# Fitting an antibody to a charged, helical face of a MerR regulator

Arginine and glutamate make awkward partners at a protein interface. Their charged tips need water or hydrogen bonds, while their hydrocarbon stems can shelter against nonpolar groups. An antibody approaching helices studded with both has to accommodate stems and tips together.

The target was a MerR family transcriptional regulator from Acidimicrobiia, possibly just one domain of it. All structures and outcomes here came from a model's predictions, with nothing measured in the lab.

Target sequence: MDVLTIGELAREAGVNVETVRYYERRGLIEEPPRSASGYRQYSADDLWRLRFIGRAKQLGFTLREITEIFGSEYRRSPTTILEAARSKLASVEARQQDLVTLRKRLERLVQLCEEGDPGACAALDVVS

Starting antibody Fv: VH: EVQLVESGGGLVQPGGSLRLSCAASGFTFSSSSMHWVRQAPGKGLEWVASIFPRSGVTYYADSVKGRFTISADTSKNTAYLQMNSLRAEDTAVYYCARVDGHYTDNWPLDYWGQGTLVTVSS VL: DIQMTQSPSSLSASVGDRVTITCRASQSIDNSLAWYQQKPGKAPKLLIYSASSLQSGVPSRFSGSRSGTDFTLTISSLQPEDFATYYCQQDFTIKPTFGQGTKVEIK

Predicted starting complex, target first:
């Protein structure tokens, strides 16, 4: 399809029209040319960008990180993506360790409240 | 402590070239973004160019696109601005500034260097 | 481009005065607005980011607020060191734009 209306673009990308407009306002998608009758004319590149943004958000990338991947020359270097993915993975692994710690603390709290000191239970005295 | 030190300014004739440097210390250079902002004598602030040193992704103001090139060397913690085809209207103090890597969806320039003067005059 | 219209262009005030500077964006920029202070011969300094968040080391007499596309910098009790030029800046896009500046002078 050579050009898309905003409604078609949103549908093809699986987002609502307000999301398309928001990314346009943020400069993540360029304002498209208009038809003779005044409608926005989005391209296949706009659809690709919108899908890319959606995938990146699903992976936990921030708008800052997404902006770092897009360049003035549409530079989507595999090296750039690899570095960003490694950084994101490290962040996820750190959070995973925090969740392991939290699970252990909650297990201790449950045991303390079931079998232990009522005062320590009421005080949540398992953080160590 | 964060420090940004610009150098390379001077007097140059129209059509000439200069290369500005911004030496950075006291923060993780590769995870920040680096920016050049200029100020003509008696005038306001004008953004010029930005780079993300990790990815090498760059952005330019329309007034300088095609004439200026921003770059970064992460091994030296230094950003550069190569200025070619200089015009009288490029006369300004050129500041480098950074945006720290912890900002997620905006770009405040949280540290600035002291600036270097570029004068384009015949 | 997003235009930032700053007012007033200059003002005169006395130590202890409450000073208000406004900045209007030409379109919605959410809270993506920063305020800078610049003294003569010096680099700008970040005061406020995200419209209302105070940068570390900035005195609490500085504050920022937003109403729609109108943004306000307030100095609750002007001090001698606050006589400077103030700039707003949208940082909603990677290509920022600045207001033209407001010079605050001694009355």
């Amino acid at each position: 399809m050579d050009v898309l209306t905003i409604g078609e673009l949103a549908r093809e990308a699986g987002v609502n029209v307000e999301t398309v407009r928001y990314y346009e306002r943020r400069g993540l998608i360029e304002e498209p040319p208009r038809s003779a009758s005044g409608y926005r004319q989005y391209s296949a590149d706009d659809l690709w960008r919108l899908r890319f943004i959606g995938r990146a958000k699903q992976l936990g990338f921030t708008l800052r990180e997404i902006t770092e991947i897009f360049g003035s020359e549409y530079r989507r270097s595999p090296t750039t993506i690899l570095e960003a993915a490694r950084s994101k993975l490290a962040s996820v692994e750190a959070r995973q360790q925090d969740l392991v710690t939290l699970r252990k603390r909650l297990e201790r709290l449950v045991q303390l409240c079931e079998e232990g000191d009522p005062g320590a239970c009421a005080a949540l005295d398992v953080v160590s | 402590e964060v420090q940004l030190v610009e150098s390379g300014g001077g007097l140059v004739q129209p059509g000439g070239s200069l290369r500005l440097s911004c030496a950075a210390s006291g923060f993780t250079f590769s995870s920040s973004s680096m920016h050049w902002v200029r100020q003509a004598p008696g005038k306001g602030l004008e953004w010029v160019a930005s780079i993300f040193p990790r990815s090498g992704v760059t952005y330019y103001a329309d007034s300088v696109k095609g004439r200026f090139t921003i770059s970064a060397d992460t091994s030296k913690n230094t950003a550069y601005l190569q200025m070619n085809s200089l015009r009288a209207e490029d006369t300004a103090v050129y500041y480098c500034a950074r945006v720290d890597g912890h900002y997620t969806d905006n770009w405040p320039l949280d540290y600035w260097g002291q600036g270097t003067l570029v004068t384009v005059s015949s | 481009d997003i235009q930032m219209t700053q007012s007033p262009s200059s003002l005169s005030a006395s130590v202890g005065d409450r000073v208000t500077i406004t900045c209007r964006a030409s379109q919605s920029i959410d809270n993506s607005l920063a305020w800078y202070q610049q003294k003569p011969g010096k680099a700008p300094k970040l005061l406020i980011y995200s419209a209302s968040s105070l940068q570390s080391g900035v005195p609490s007499r500085f504050s920022g607020s937003r109403s729609g596309t109108d943004f306000t910098l307030t100095i609750s009790s002007l001090q001698p060191e606050d006589f400077a030029t103030y700039y707003c800046q949208q940082d909603f896009t990677i290509k920022p734009t600045f207001g033209q500046g407001t010079k605050v002078e001694i009355k």

Numbering runs sequentially along each chain. Initially, the light chain met target Y22, R25 and R26, while heavy-chain loops followed the stretch from target T62 to G71. Each variant was built on the best design so far, and its substitutions were kept only if it did better.

## CDR-L3 and the arginine pair

Heavy-chain Y59L/T104V with light-chain F92Y was predicted to impair binding severely. Previously, heavy-chain Y59 had hydrogen-bonded to the backbone of target T67, heavy-chain T104 had rested on target T62, and light-chain F92 had covered target Y22, R25 and R26. The model could not place the variant reliably, so no single substitution could be blamed.

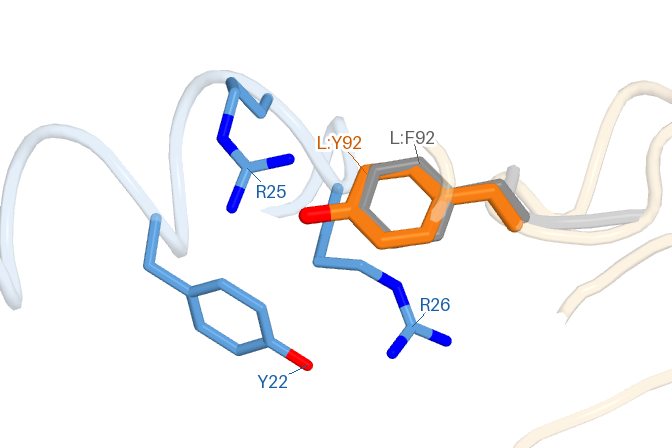
Light-chain F92Y overlaid on the earlier pose beside target Y22, R25 and R26, with the old side chain gray, the new one orange and target residues blue. In every panel, a dashed line is a polar contact in that particular model; the description keeps to bonds found in a majority of the models.

Heavy-chain G56Q with light-chain F92W was also computed to be highly unfavorable. The glycine had made no steady target contact, but may have allowed its loop a turn that glutamine resisted. Tryptophan may instead have crowded the phenylalanine's site. The pose was too uncertain to tell.

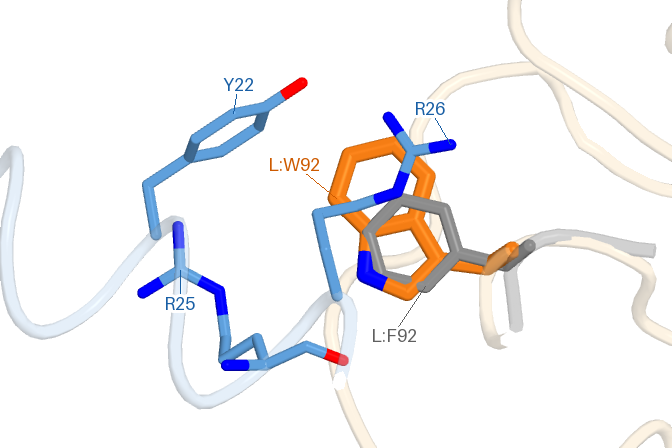
Light-chain F92W with target Y22, R25 and R26.

Heavy-chain Y59Q/D105Q with light-chain F92D left the antibody far less likely to bind, by the model. Aspartate near target R25 and R26 might seem a natural match, but this combination removed two contacting rings and the charge of heavy-chain D105, whose hydrogen bond to target R26 had involved backbone. No dependable pose emerged.

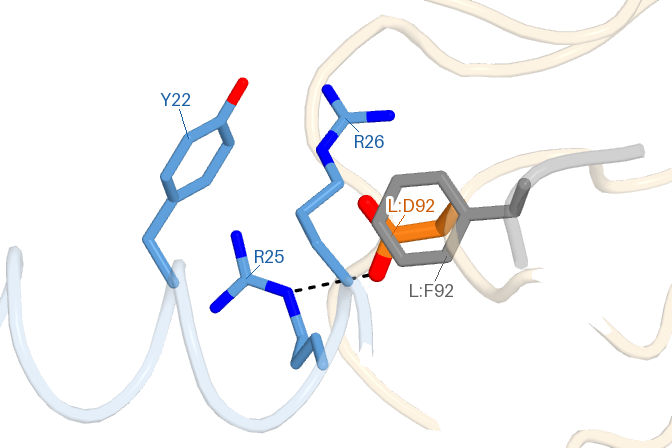
Light-chain F92D with target Y22, R25 and R26.

## Around the light-chain edge

Light-chain S32G was predicted to be advantageous and became the best design so far. Neither serine nor glycine steadily touched the target, yet heavy-chain N106 gained a hydrogen bond to target R26. Removing the side chain may have let neighboring loops settle differently.

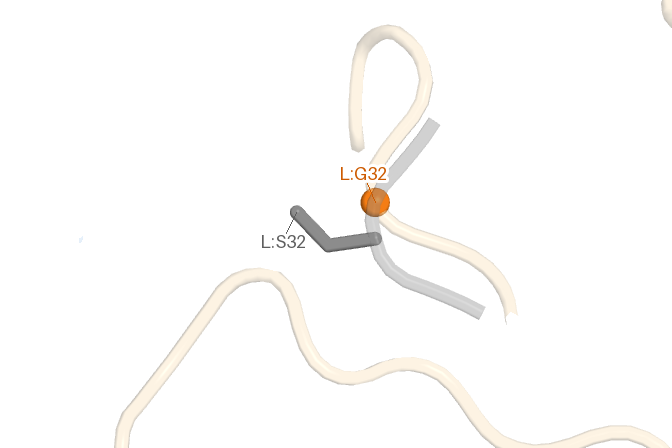
Light-chain S32G, with no target residue close enough to draw.

Heavy-chain R54S/V99W with light-chain F92Y was computed to be unfavorable. Serine gave up the salt bridge from heavy-chain R54 to target E68, and tryptophan found no steady contact where valine had grazed target R64. The new tyrosine stayed against target R25 and R26 but lost Y22. The whole pose shifted, making these effects hard to separate.

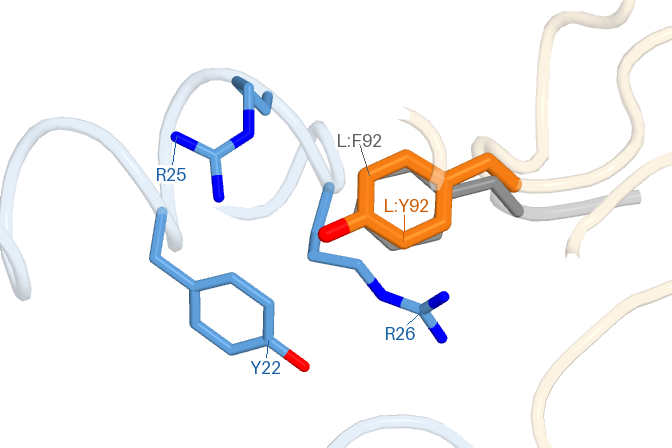
Light-chain F92Y with target Y22, R25 and R26.

Heavy-chain Y59F with light-chain F92N was predicted to improve binding, and both were carried forward. Heavy-chain F59 still lay against target T67 and G71, without the tyrosine's hydrogen bond, while heavy-chain V57 gained contact with target G71 and S72. Light-chain N92 gave up the ring's contacts with target Y22 and R25, but added a side-chain hydrogen bond to R26.

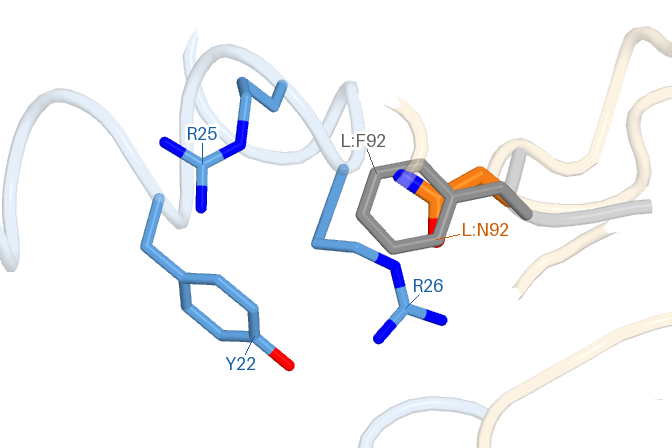
Light-chain F92N with target Y22, R25 and R26.

## CDR-H2 and the helix around target E68

The lone reversion heavy-chain F59Y was predicted to be strongly damaging. The hydroxyl regained its bond to the backbone of target T67, and the ring also reached target S72. However, heavy-chain S31 and F52 lost their contacts with target R64, and heavy-chain S55 lost its hydrogen bond to target E68. Satisfying one hydroxyl apparently cost the surrounding fit.

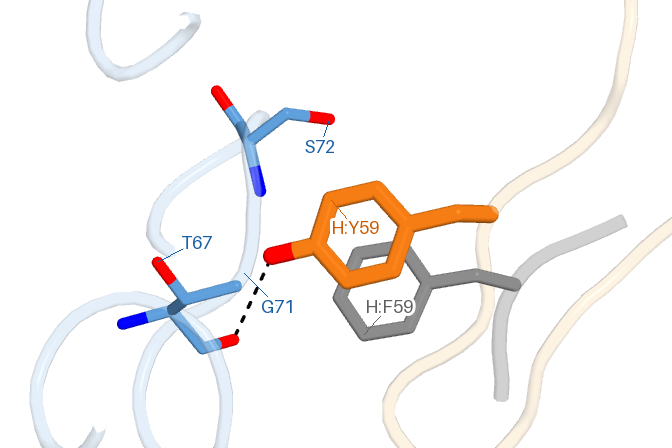
Heavy-chain F59Y with target T67, G71 and S72.

With heavy-chain V57I/D100K, the model judged binding much less likely. The valine had nestled against target E68, G71 and S72, where an extra carbon may not have fitted. Lysine reversed a charge near target R64, plausibly causing repulsion. Without a reliable pose, both explanations remained guesses.

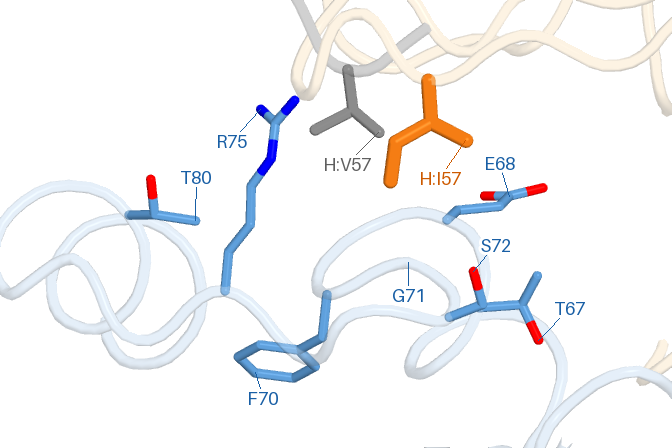
Heavy-chain V57I with target T67, E68, G71, S72 and nearby residues.

Heavy-chain F52H/V99P was computed to be very unfavorable. The phenylalanine had leaned on target R64 and E68, whose stems may suit it better than a smaller, polar histidine. Proline, replacing a valine that only brushed target R64, could have distorted the base of CDR-H3. The variant's placement was uncertain.

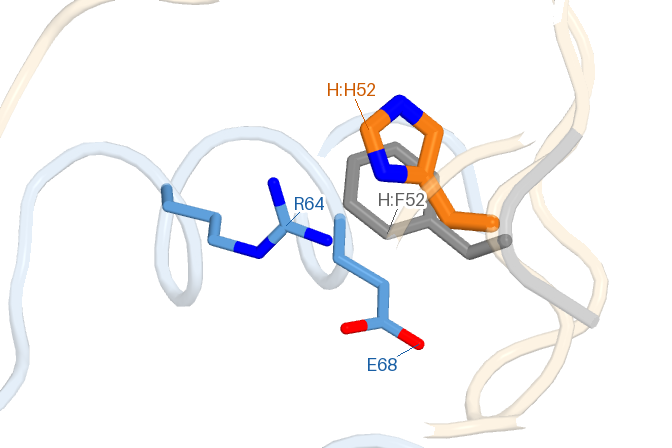
Heavy-chain F52H overlaid on the earlier pose, with target R64 and E68.

Heavy-chain F52L/W107R with light-chain S28N was predicted to impair binding heavily. It removed the rings lying against target R64, E68 and T67, and introduced a positive charge facing an arginine-rich surface. Light-chain S28 had made only marginal contact with target R25. The model found no convincing arrangement.

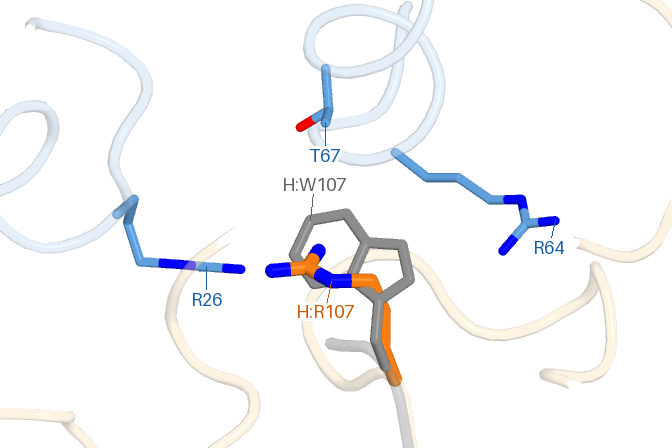
Heavy-chain W107R overlaid on the earlier pose, with target R26, R64 and T67.

## The heavy-chain loops surrounding target R64

Heavy-chain S33E/Y103W/T104D made binding far less likely, by the model. The serine and tyrosine had only skimmed target R64, whereas the threonine sat against target T62 and shared a backbone-to-backbone hydrogen bond with R64. Adding acids near that arginine, along with a larger ring, yielded no trustworthy pose.

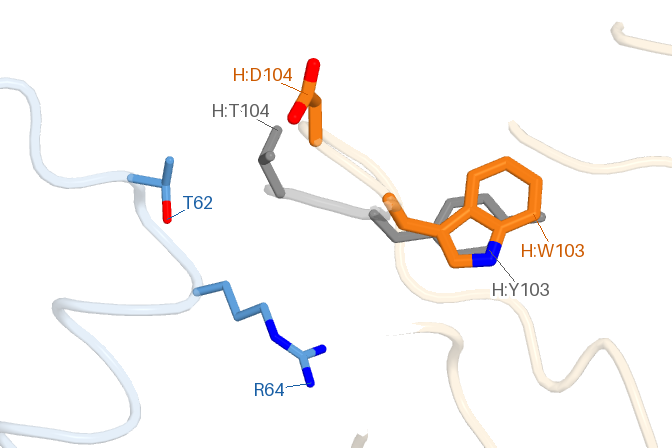
Heavy-chain T104D and Y103W overlaid on the earlier pose, with target T62 and R64.

Heavy-chain S32I/S55W was predicted to be damaging. Isoleucine lost the serine's faint contact with target R64. Tryptophan gave up the hydrogen bond from heavy-chain S55 to target E68, but spread onto target I69, R76, E83 and A84, and heavy-chain R54 formed a salt bridge with target E83. Meanwhile, heavy-chain S31 and F52 let go of target R64, suggesting that the wider reach came at the expense of the central fit.

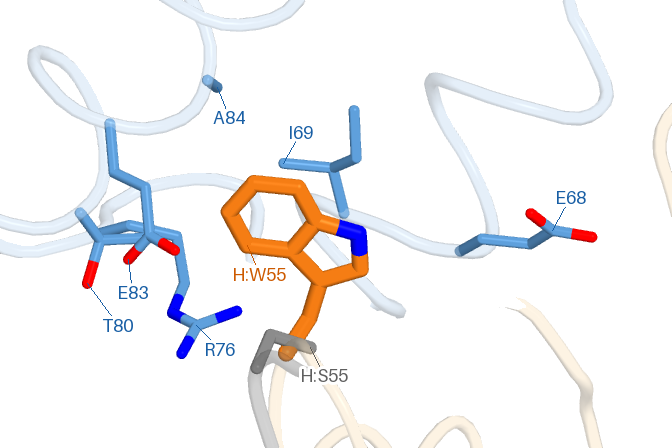
Heavy-chain S55W with target E68, I69, R76, T80, E83 and A84.

Heavy-chain D105E/L109I with light-chain N92F was computed to be favorable, giving a new best design so far. Glutamate kept the aspartate's contacts with target R26 and L63, and heavy-chain position 109 stayed off the target. The restored phenylalanine again covered target Y22, R25 and R26. Light-chain Q27 and S28 engaged target R25 as light-chain D30 lost its salt bridge there, and heavy-chain N106 regained its bond to target R26. The ring may have helped, but no substitution was tested alone.

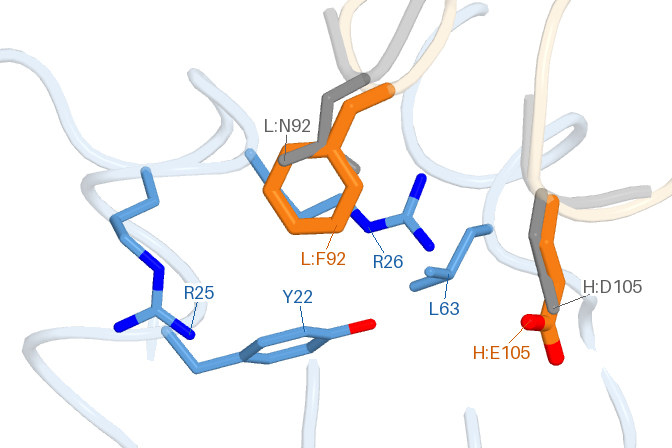
Light-chain N92F and heavy-chain D105E with target Y22, R25, R26 and L63.

Heavy-chain S32N/Y103W with light-chain F92Y was predicted to be severely damaging. Both heavy-chain positions remained at the fringe of target R64. The tyrosine again lost contact with target Y22, perhaps because its hydroxyl altered the ring's seating, but so small a change did not clearly explain so large a decline.

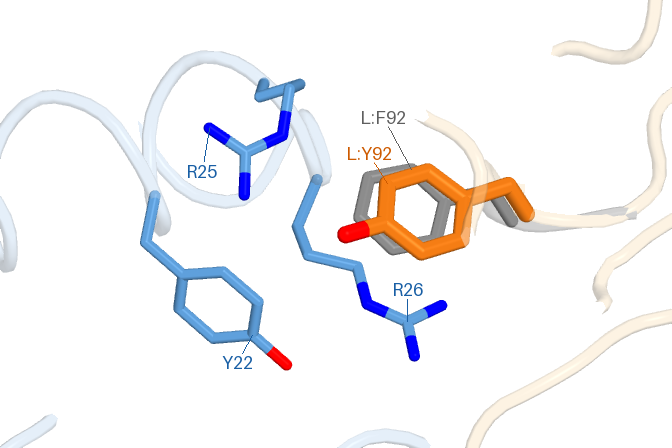
Light-chain F92Y with target Y22, R25 and R26.

Heavy-chain T104D alone was predicted to impair binding sharply. Aspartate still touched target T62, but the backbone-to-backbone bond with target R64 gave way to a bond with the backbone of target L63. Light-chain D30 recovered its salt bridge to target R25, to no net benefit. The threonine probably helped hold the loop in register.

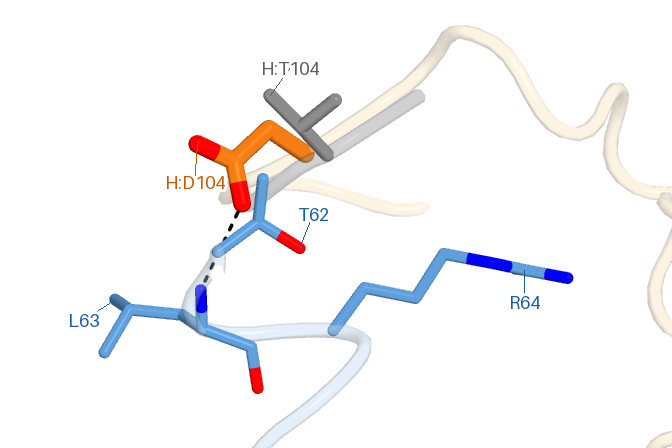
Heavy-chain T104D with target T62, L63 and R64.

## What the predictions favor at this interface

The best design overall carried heavy-chain Y59F/D105E/L109I and light-chain S32G. It had a confidently modelled interface and was predicted to be far more likely to bind than the start.

Final antibody Fv: VH: EVQLVESGGGLVQPGGSLRLSCAASGFTFSSSSMHWVRQAPGKGLEWVASIFPRSGVTFYADSVKGRFTISADTSKNTAYLQMNSLRAEDTAVYYCARVDGHYTENWPIDYWGQGTLVTVSS VL: DIQMTQSPSSLSASVGDRVTITCRASQSIDNGLAWYQQKPGKAPKLLIYSASSLQSGVPSRFSGSRSGTDFTLTISSLQPEDFATYYCQQDFTIKPTFGQGTKVEIK

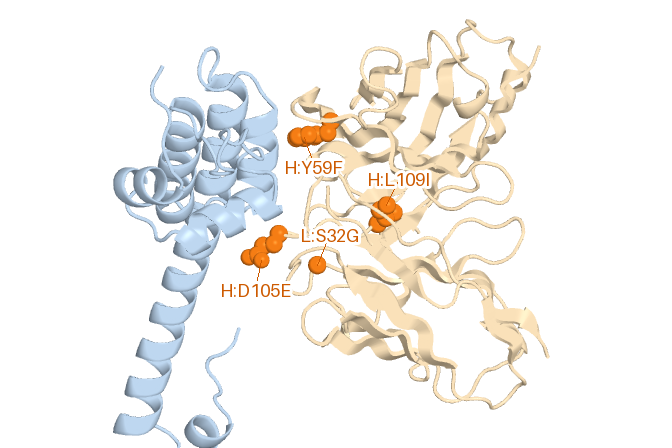
The final complex, with the target pale blue, the antibody pale orange and side chains that differ from the start as orange spheres.

The predictions favor nonpolar side chains along the target helix from R64 to G71: heavy-chain F52, V57, F59 and W107, with a small hydrogen-bonding S55 beside target E68. Single substitutions most clearly support phenylalanine over tyrosine at heavy-chain 59, threonine over aspartate at heavy-chain 104, and glycine over serine at light-chain 32. The other preferences rest on contacts and combined changes.

At target Y22, R25 and R26, the model favors a plain phenyl ring at light-chain 92, although asparagine also appeared in an improved variant. Heavy-chain E105 and N106 supply hydrogen bonds to target R26.

The predictions argue against adding acids merely because arginines are close, and against enlarging side chains that disturb the fit around target R64. New hydrogen bonds and salt bridges did not ensure better predicted binding when established contacts were lost.